# Interface mutations in a minibinder against an Imm10 family immunity protein

The site on this Imm10 family immunity protein from Prosthecobacter sp. mixes acidic side chains with aromatic and aliphatic ones, mostly across strands and loops. A binder must cover the nonpolar patches while leaving nearby carboxylates either hydrated or paired with polar partners.

Target sequence: MKSDFTVSCVSVDEIEDEKGIAVWLADADPVEVDYLTFQRALEPDEQSVRLGLNRVYAERNDQGFSGYGGIESVSLFRDHLEVHFNGKGSKFMGGLSTMKVSFELDAAAFQKLREGLAVCFDGLGKYHDGADF

Starting 64-residue minibinder: MLVIIEVDGMRLVFNPDLPAPPLLRVPAKLAEKIKKKVAEEEGYVFEVKSVKDPNVVYVRVEKK

Computed backbone of the complex, before any changes:
Amino acid sequence: MKSDFTVSCVSVDEIEDEKGIAVWLADADPVEVDYLTFQRALEPDEQSVRLGLNRVYAERNDQGFSGYGGIESVSLFRDHLEVHFNGKGSKFMGGLSTMKVSFELDAAAFQKLREGLAVCFDGLGKYHDGADF
Amino acid sequence: MLVIIEVDGMRLVFNPDLPAPPLLRVPAKLAEKIKKKVAEEEGYVFEVKSVKDPNVVYVRVEKK
């Protein structure tokens, strides 16, 4: 199954009440068909950590293809994003082991995506920023 | 069990079985319509979370 798509909209939102971040890459705003989102609690409490909710949540196209802790790696390039799922992640993503989303973002939008991903994956060693400007 | 609703031609899918179910980004103007549709399913709590952009909200469907 082909899951690659072209991004036309990037959003990085802080969820004020929950100290969370959501990175949203979509084919439209509001989304029409395809999207990829990463979400993370930035200040998880002890119960959340014990439940594994301090890991990155990933979802593609709907919450039926979603879960926590399924990301092997994410690599950001100036014109696309590559996502590799681990075995658990591939299972909840409907069998996908990799996903590529492509974009033509202006500098401000790209910097927003770049910074949002760096925050979302901070400290996990799974994020590679392959863009040199 | 997924909760699937349709509002203004937009298909929304929630997974209330996940611990601390994740948030869905939707146009703010649809929040009340989504709330009404979720209420038809019985047994669920609907939450709305704010962000800086006033044109969007994040929503969550959880089991009671």
């Amino acid at each position: 199954m082909k899951s690659d798509f072209t991004v036309s909209c990037v959003s990085v939102d802080e969820i004020e009440d929950e100290k969370g971040i959501a990175v949203w890459l979509a084919d439209a705003d509001p989304v029409e068909v395809d999207y990829l989102t990463f979400q993370r609690a930035l200040e998880p409490d002890e119960q959340s950590v014990r439940l594994g909710l301090n890991r990155v949540y990933a979802e593609r196209n709907d919450q039926g293809f979603s879960g926590y802790g399924g990301i092997e790696s994410v690599s950001l390039f100036r014109d696309h994003l590559e996502v590799h799922f681990n075995g658990k992640g591939s299972k909840f993503m409907g069998g996908l082991s990799t996903m590529k989303v492509s974009f033509e973002l202006d500098a401000a939008a790209f910097q927003k995506l770049r910074e949002g991903l760096a925050v979302c994956f901070d400290g996990l060693g799974k994020y590679h920023d392959g863009a040199d400007f | 069990m997924l909760v699937i609703i349709e509002v203004d031609g937009m298909r929304l899918v929630f997974n209330p079985d996940l611990p601390a179910p994740p948030l869905l980004r939707v146009p703010a103007k649809l929040a009340e319509k989504i709330k009404k549709k979720v209420a038809e399913e019985e047994g669920y709590v609907f939450e709305v979370k704010s962000v800086k952009d006033p044109n969007v909200v994040y929503v969550r469907v959880e089991k009671k």

All structures and changes in binding described here are computed, and none is measured. Target residues are always labelled as such; all other residues belong to the binder.

Initially, the loop spanning P19 to L23 lies against target L53, Y68, Y57 and I15. R25 pairs with target D13 and D29, while K49 and R60 pair with target E18.

## Candidate 1: M10->L, A20->G, V45->E

Predicted binding is stronger with these mutations than for the starting design. In strand 2, L10 settles against target V31, which methionine only grazed, suggesting a better hydrophobic fit. Loop residue 20 loses its backbone hydrogen bond to target Y68, but P19 now packs against that ring. Position 45 makes no lasting contact. All three mutations enter the running best.

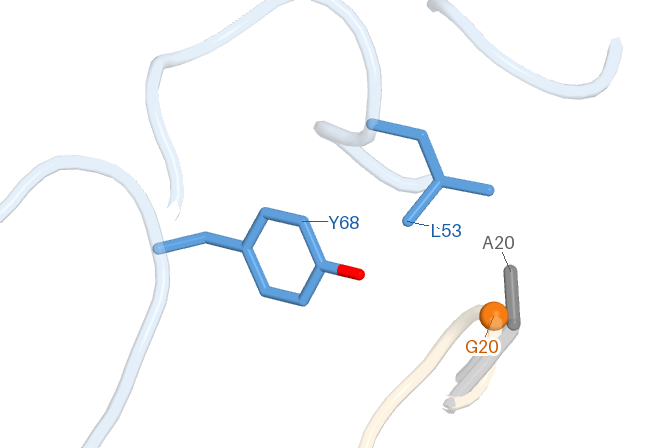
A20->G beside target L53 and Y68, with the old side chain gray, the new orange and target residues blue. These views use one predicted model apiece and draw its polar contacts as dashes; the discussion ignores those that don't recur across predictions.

## Candidate 2: P22->L, L24->A, P27->T

Predicted affinity decreases sharply, and no reliable complex emerges. In the running best, loop residue P22 rests on target Y57, while L24 and P27 in strand 3 cover target W24 and P30. Shortening the leucine and replacing both prolines may sacrifice packing and backbone rigidity together.

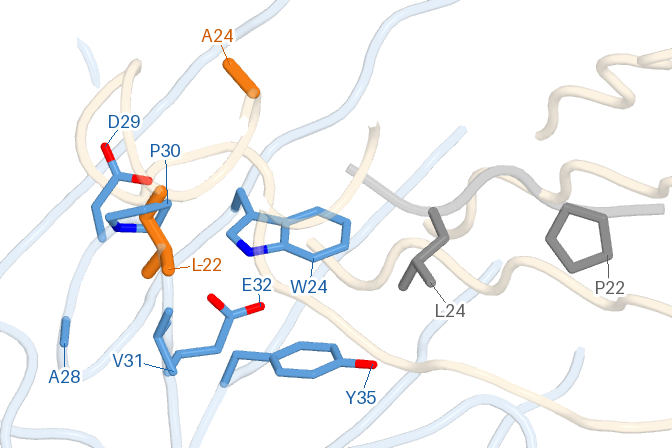
P22->L and L24->A, overlaid on the earlier pose, near target W24, V31 and Y35.

## Candidate 3: F14->Y, P22->D, L23->P

This set is predicted to weaken binding greatly, leaving the binder's placement uncertain. F14 only brushed target Q63, whereas P22 and L23 lay against target Y57 and I15. Aspartate plausibly suits this acidic surface poorly, and moving the proline may distort the loop.

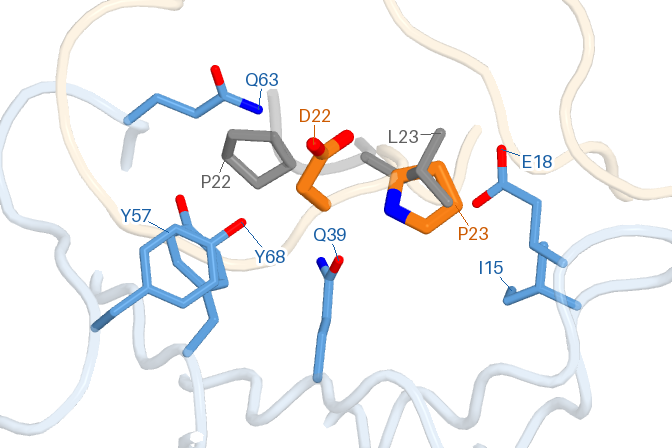
L23->P and P22->D, overlaid on the earlier pose, near target I15, Q39 and Y57.

## Candidate 4: R25->E, S50->N, Y58->W

A large predicted loss follows, with no dependable binding geometry. Glutamate at position 25 in strand 3 probably repels target D13 and D29, arginine's former partners. The other mutations may disturb the backbone pairing of S50 with target E16 and the hydrogen bond from Y58 to target D13.

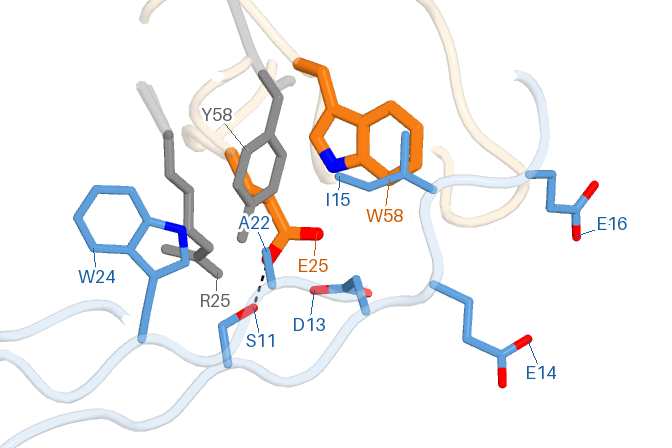
R25->E and Y58->W near target S11, D13, I15 and W24.

## Candidate 5: G20->A, I34->L, K36->S

Predicted binding is essentially unchanged, and the running best stands. A20 touches target L53 and restores the backbone hydrogen bond to target Y68, but L24 and Y58 lose their packing on target W24, perhaps offsetting this. Helix positions 34 and 36 stay outside the interface.

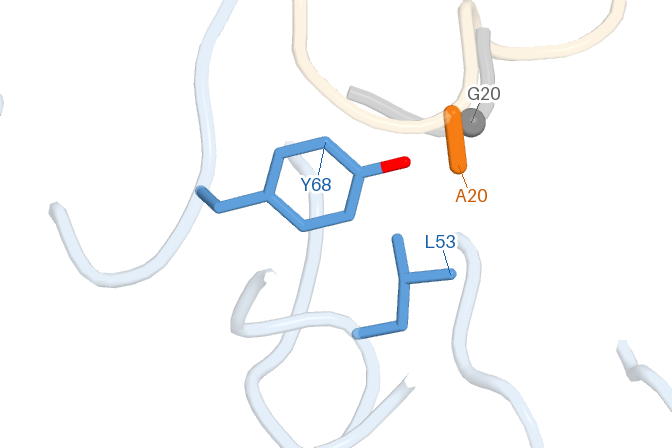
G20->A beside target L53 and Y68.

## Candidate 6: L2->H, N15->M, G20->W

These loop mutations are expected to reduce affinity substantially. H2 gives up leucine's contact with target G64, while M15 reaches that residue and retains the backbone hydrogen bond to target Q63. W20 covers target L53 and Y68, but P19 loses its hold on the latter, possibly displaced by the bulky indole.

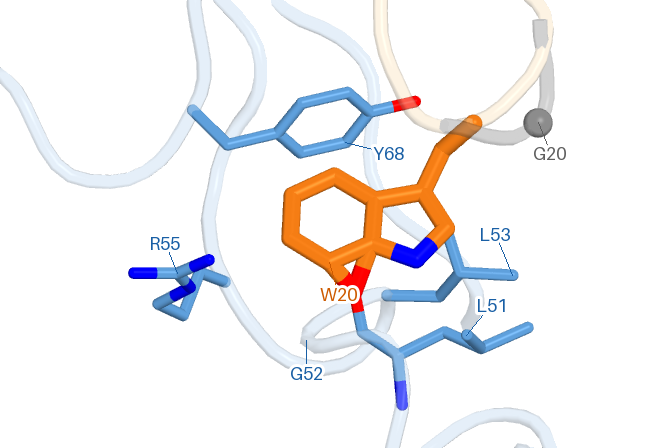
G20->W near target L51, L53 and Y68.

## Candidate 7: L12->A, L24->K, E41->L

Predicted affinity increases markedly. Position 24 trades packing on target W24 for a salt bridge to target E32, and P22 recovers a backbone hydrogen bond to target Q63 that candidate 1 had lost. Positions 12 and 41 have no persistent contacts before or after, so the charge pair is the likeliest cause, although it is not tested alone. All three mutations are carried into the new running best.

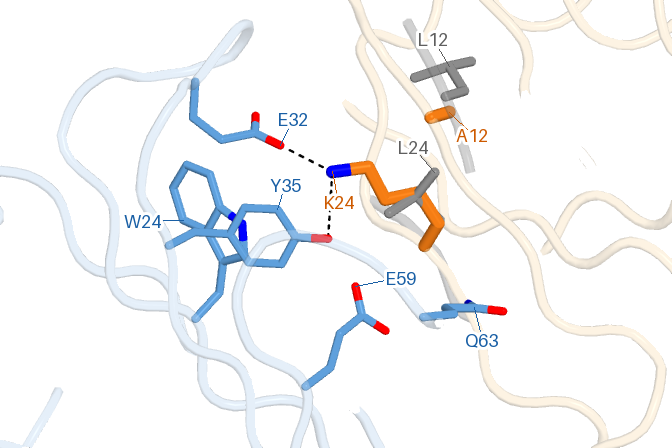
L24->K and L12->A with target W24, E32, Y35 and E59.

## Candidate 8: L10->Q, G20->Q, K49->R

Predicted binding is weaker. Q10 still meets target V31, Q20 adds a backbone hydrogen bond to target Y68, and R49 in strand 4 preserves the pairing with target E18. The cost may lie elsewhere, since the salt bridges from R11 to target D62 and from K24 to target E32 disappear.

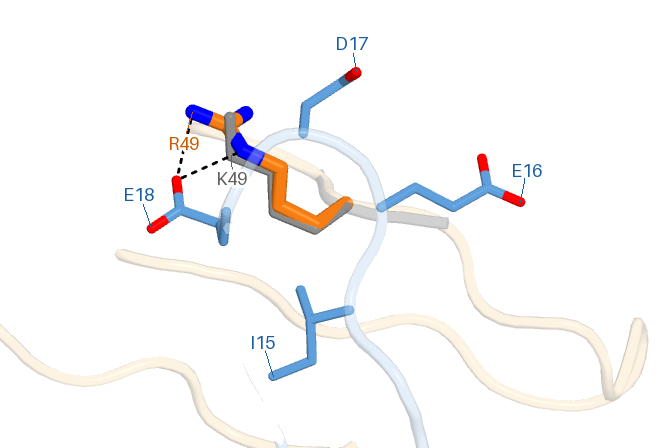
K49->R beside target I15 and E18.

## Candidate 9: F14->Y, L23->P, K24->F

The result is a large predicted loss. F24 contacts target W24, V31 and Y35 but cannot pair with target E32. P23 keeps the backbone hydrogen bond to target Q39 yet no longer covers target I15. The added aromatic packing apparently fails to compensate.

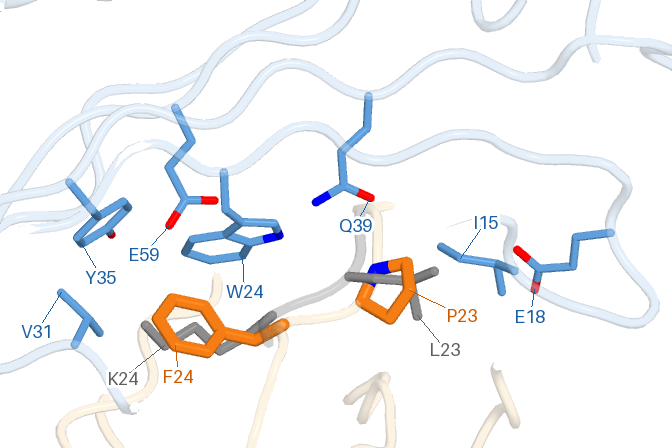
K24->F and L23->P with target I15, W24, V31 and Y35.

## Candidate 10: L10->K, F14->D, G20->L

Predicted affinity decreases steeply. K10 exchanges packing on target V31 for a salt bridge to target E32, and L20 engages target L53 and Y68. However, L2 and V13 release target G64 and D62. D14 still only skims the target, but its charge may unsettle strand 2.

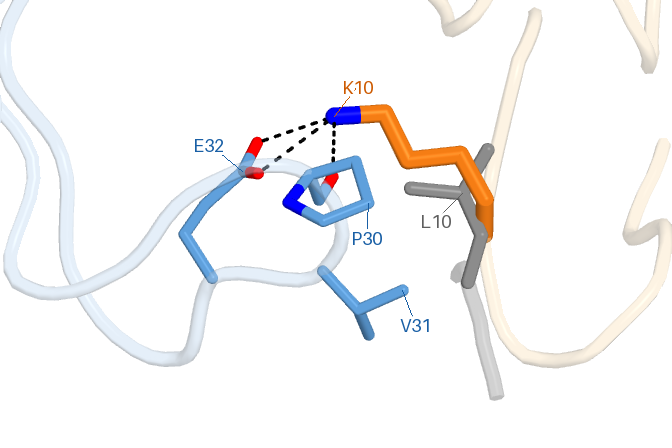
L10->K near target P30, V31 and E32.

## Candidate 11: L10->F, V13->A, F14->R

Together, these strand 2 mutations are predicted to weaken binding considerably. F10 loses contact with target V31, and A13 retains neither valine's packing on target D62 nor its backbone pairing with target Q63. Although R14 now leans on target Q63, the strand appears less well seated.

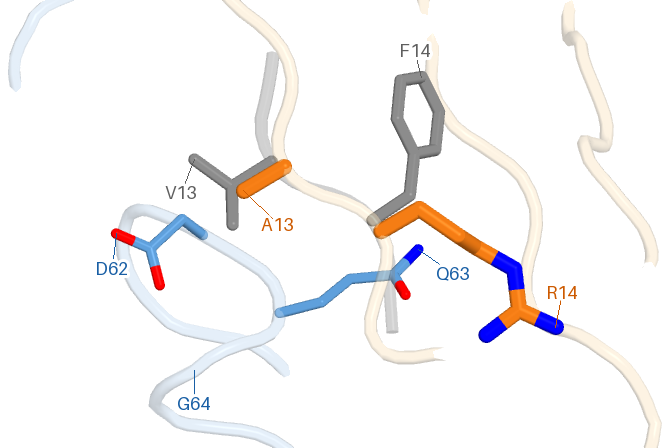
V13->A and F14->R beside target D62, Q63 and G64.

## Candidate 12: A12->V, G20->A, P21->G

This combination is expected to reduce affinity. V12 remains off the interface, A20 gains packing on target L53, and G21 loses only a glancing contact with target Y68. The contacts do not explain the result, though replacing proline with glycine may loosen the loop.

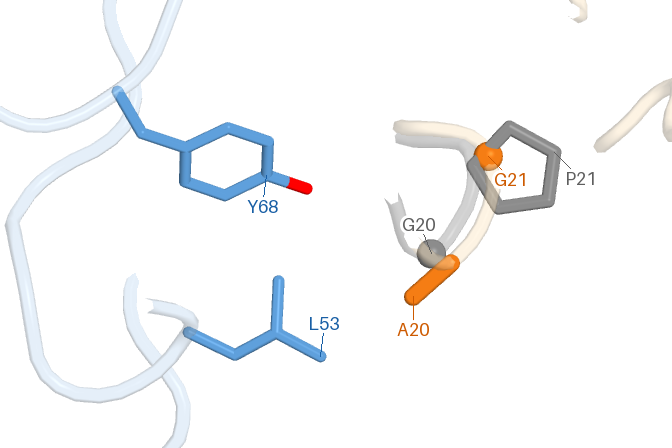
G20->A and P21->G beside target L53 and Y68.

## Candidate 13: F14->L, L23->F, K24->Y

Here predicted affinity decreases. L14 stays marginal to the interface, and F23 keeps leucine's contacts while reaching target E18. Y24 rests on target Y35 instead of pairing with target E32, and R11 parts from target D62. The missing salt bridges may outweigh the new packing.

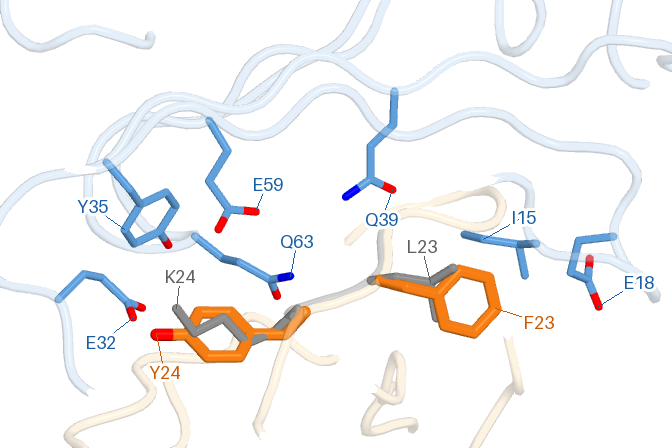
L23->F and K24->Y with target I15, E18, E32 and Y35.

## Candidate 14: L18->F, P22->L, R25->L

Predicted binding is much weaker, and the binder cannot be placed reliably. Loop residue L18 was peripheral, but P22 engaged target Y57 and Q63. Leucine at position 25 cannot reproduce arginine's polar bonds to target S11, D13 and D29, which probably contributes.

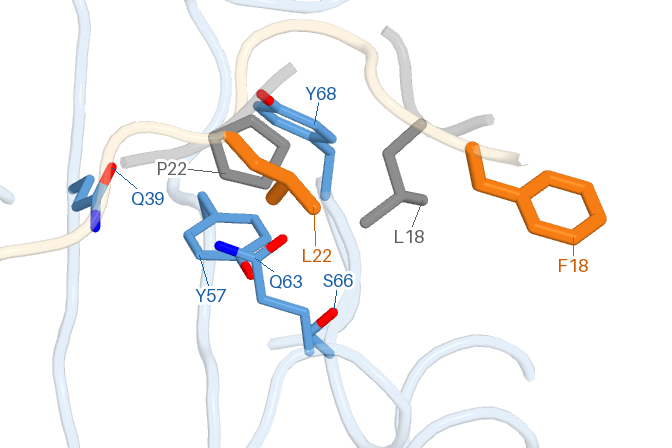
P22->L and L18->F, overlaid on the earlier pose, near target Y57, Q63 and Y68.

## Candidate 15: L2->F, R25->V, R60->I

A large predicted loss accompanies these mutations, with no trustworthy model of the complex. L2 had touched target G64, R25 had paired with target D13 and D29, and R60 in strand 5 with target E18. Removing both arginines likely erodes charge complementarity.

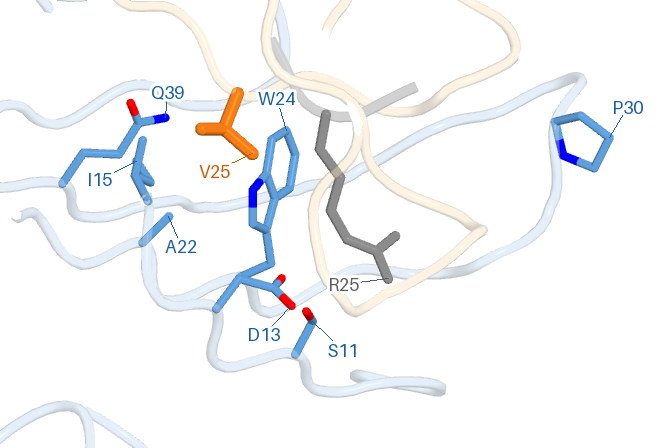
R25->V near target S11, D13 and W24.

## Candidate 16: L23->W, K24->R, Y58->Q

This set is expected to reduce affinity greatly. W23 maintains contact with target I15 and Q39. R24, despite its positive charge, lies against target Y35 without bridging to target E32. In strand 5, Q58 still hydrogen-bonds to target D13 but lacks tyrosine's packing on target D13, I15 and A22, suggesting that the ring matters too.

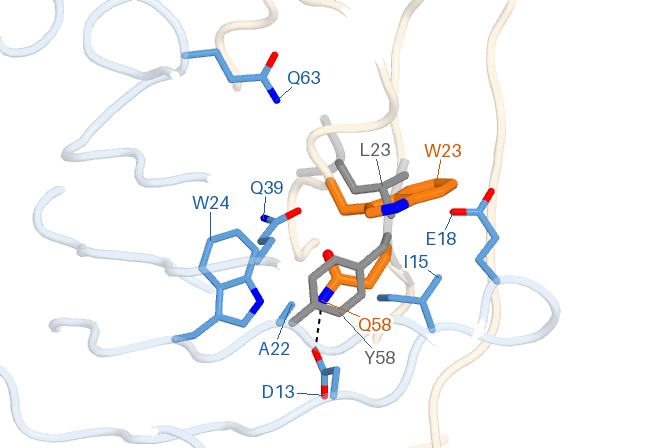
L23->W and Y58->Q with target D13, I15, E18 and A22.

## Candidate 17: L10->N, P22->N, V56->I

Predicted binding is far weaker. N10 only grazes target V31, N22 preserves proline's contacts with target Y57 and Q63, and position 56 in strand 5 stays peripheral. These modest changes hardly account for the outcome, although lost loop rigidity may contribute.

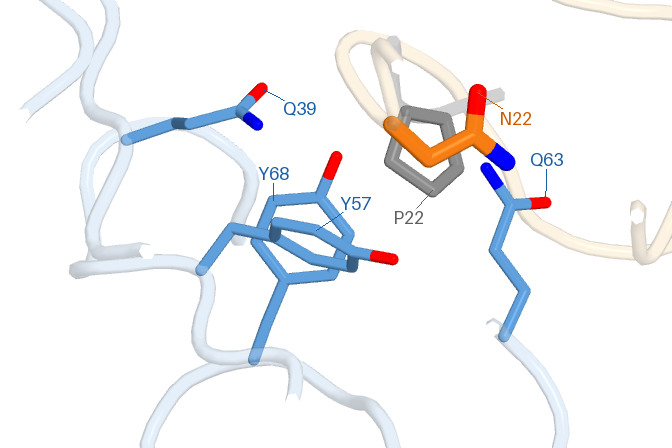
P22->N near target Q39, Y57, Q63 and Y68.

## Final design: M10->L, L12->A, A20->G, L24->K, E41->L, V45->E

Candidate 7, which includes the mutations of candidate 1, is the best overall. Its interface is modelled with confidence, and its predicted binding is much stronger than that of the starting design.

Final sequence: MLVIIEVDGLRAVFNPDLPGPPLKRVPAKLAEKIKKKVAELEGYEFEVKSVKDPNVVYVRVEKK

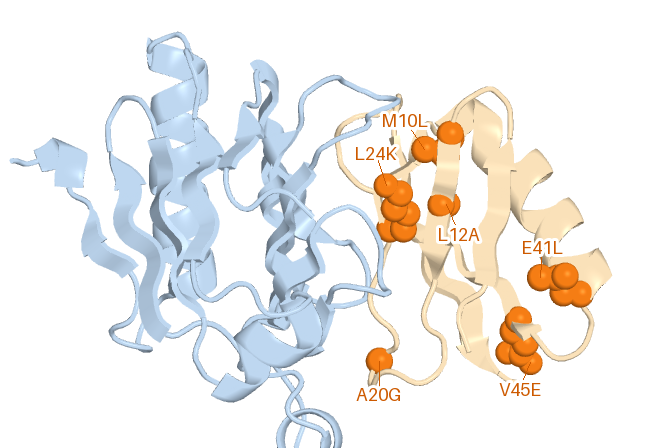
The final complex, with the target pale blue, the binder pale orange and side chains that differ from the start as orange spheres.

## What the predictions favor

The predictions favor cations placed to meet specific carboxylates: lysine at 24 for target E32 and arginine at 25 for target D13 and D29. These are supported by R11 at target D62 and by K49 and R60 at target E18. The preferred packing comes from aliphatic L10, V13 and L23, a rigid P22 against target Y57, and Y58, which supplies both a ring and a hydrogen bond. Position 20 tolerates glycine or alanine.

The predictions disfavor neutralizing or reversing the charge at 25, replacing P22, putting proline at 23, and exchanging K24 for an aromatic residue or even arginine. Charged residues at 14 and tryptophan at 20 also accompany large predicted losses. Because every candidate combines mutations, these preferences for individual positions remain inferences.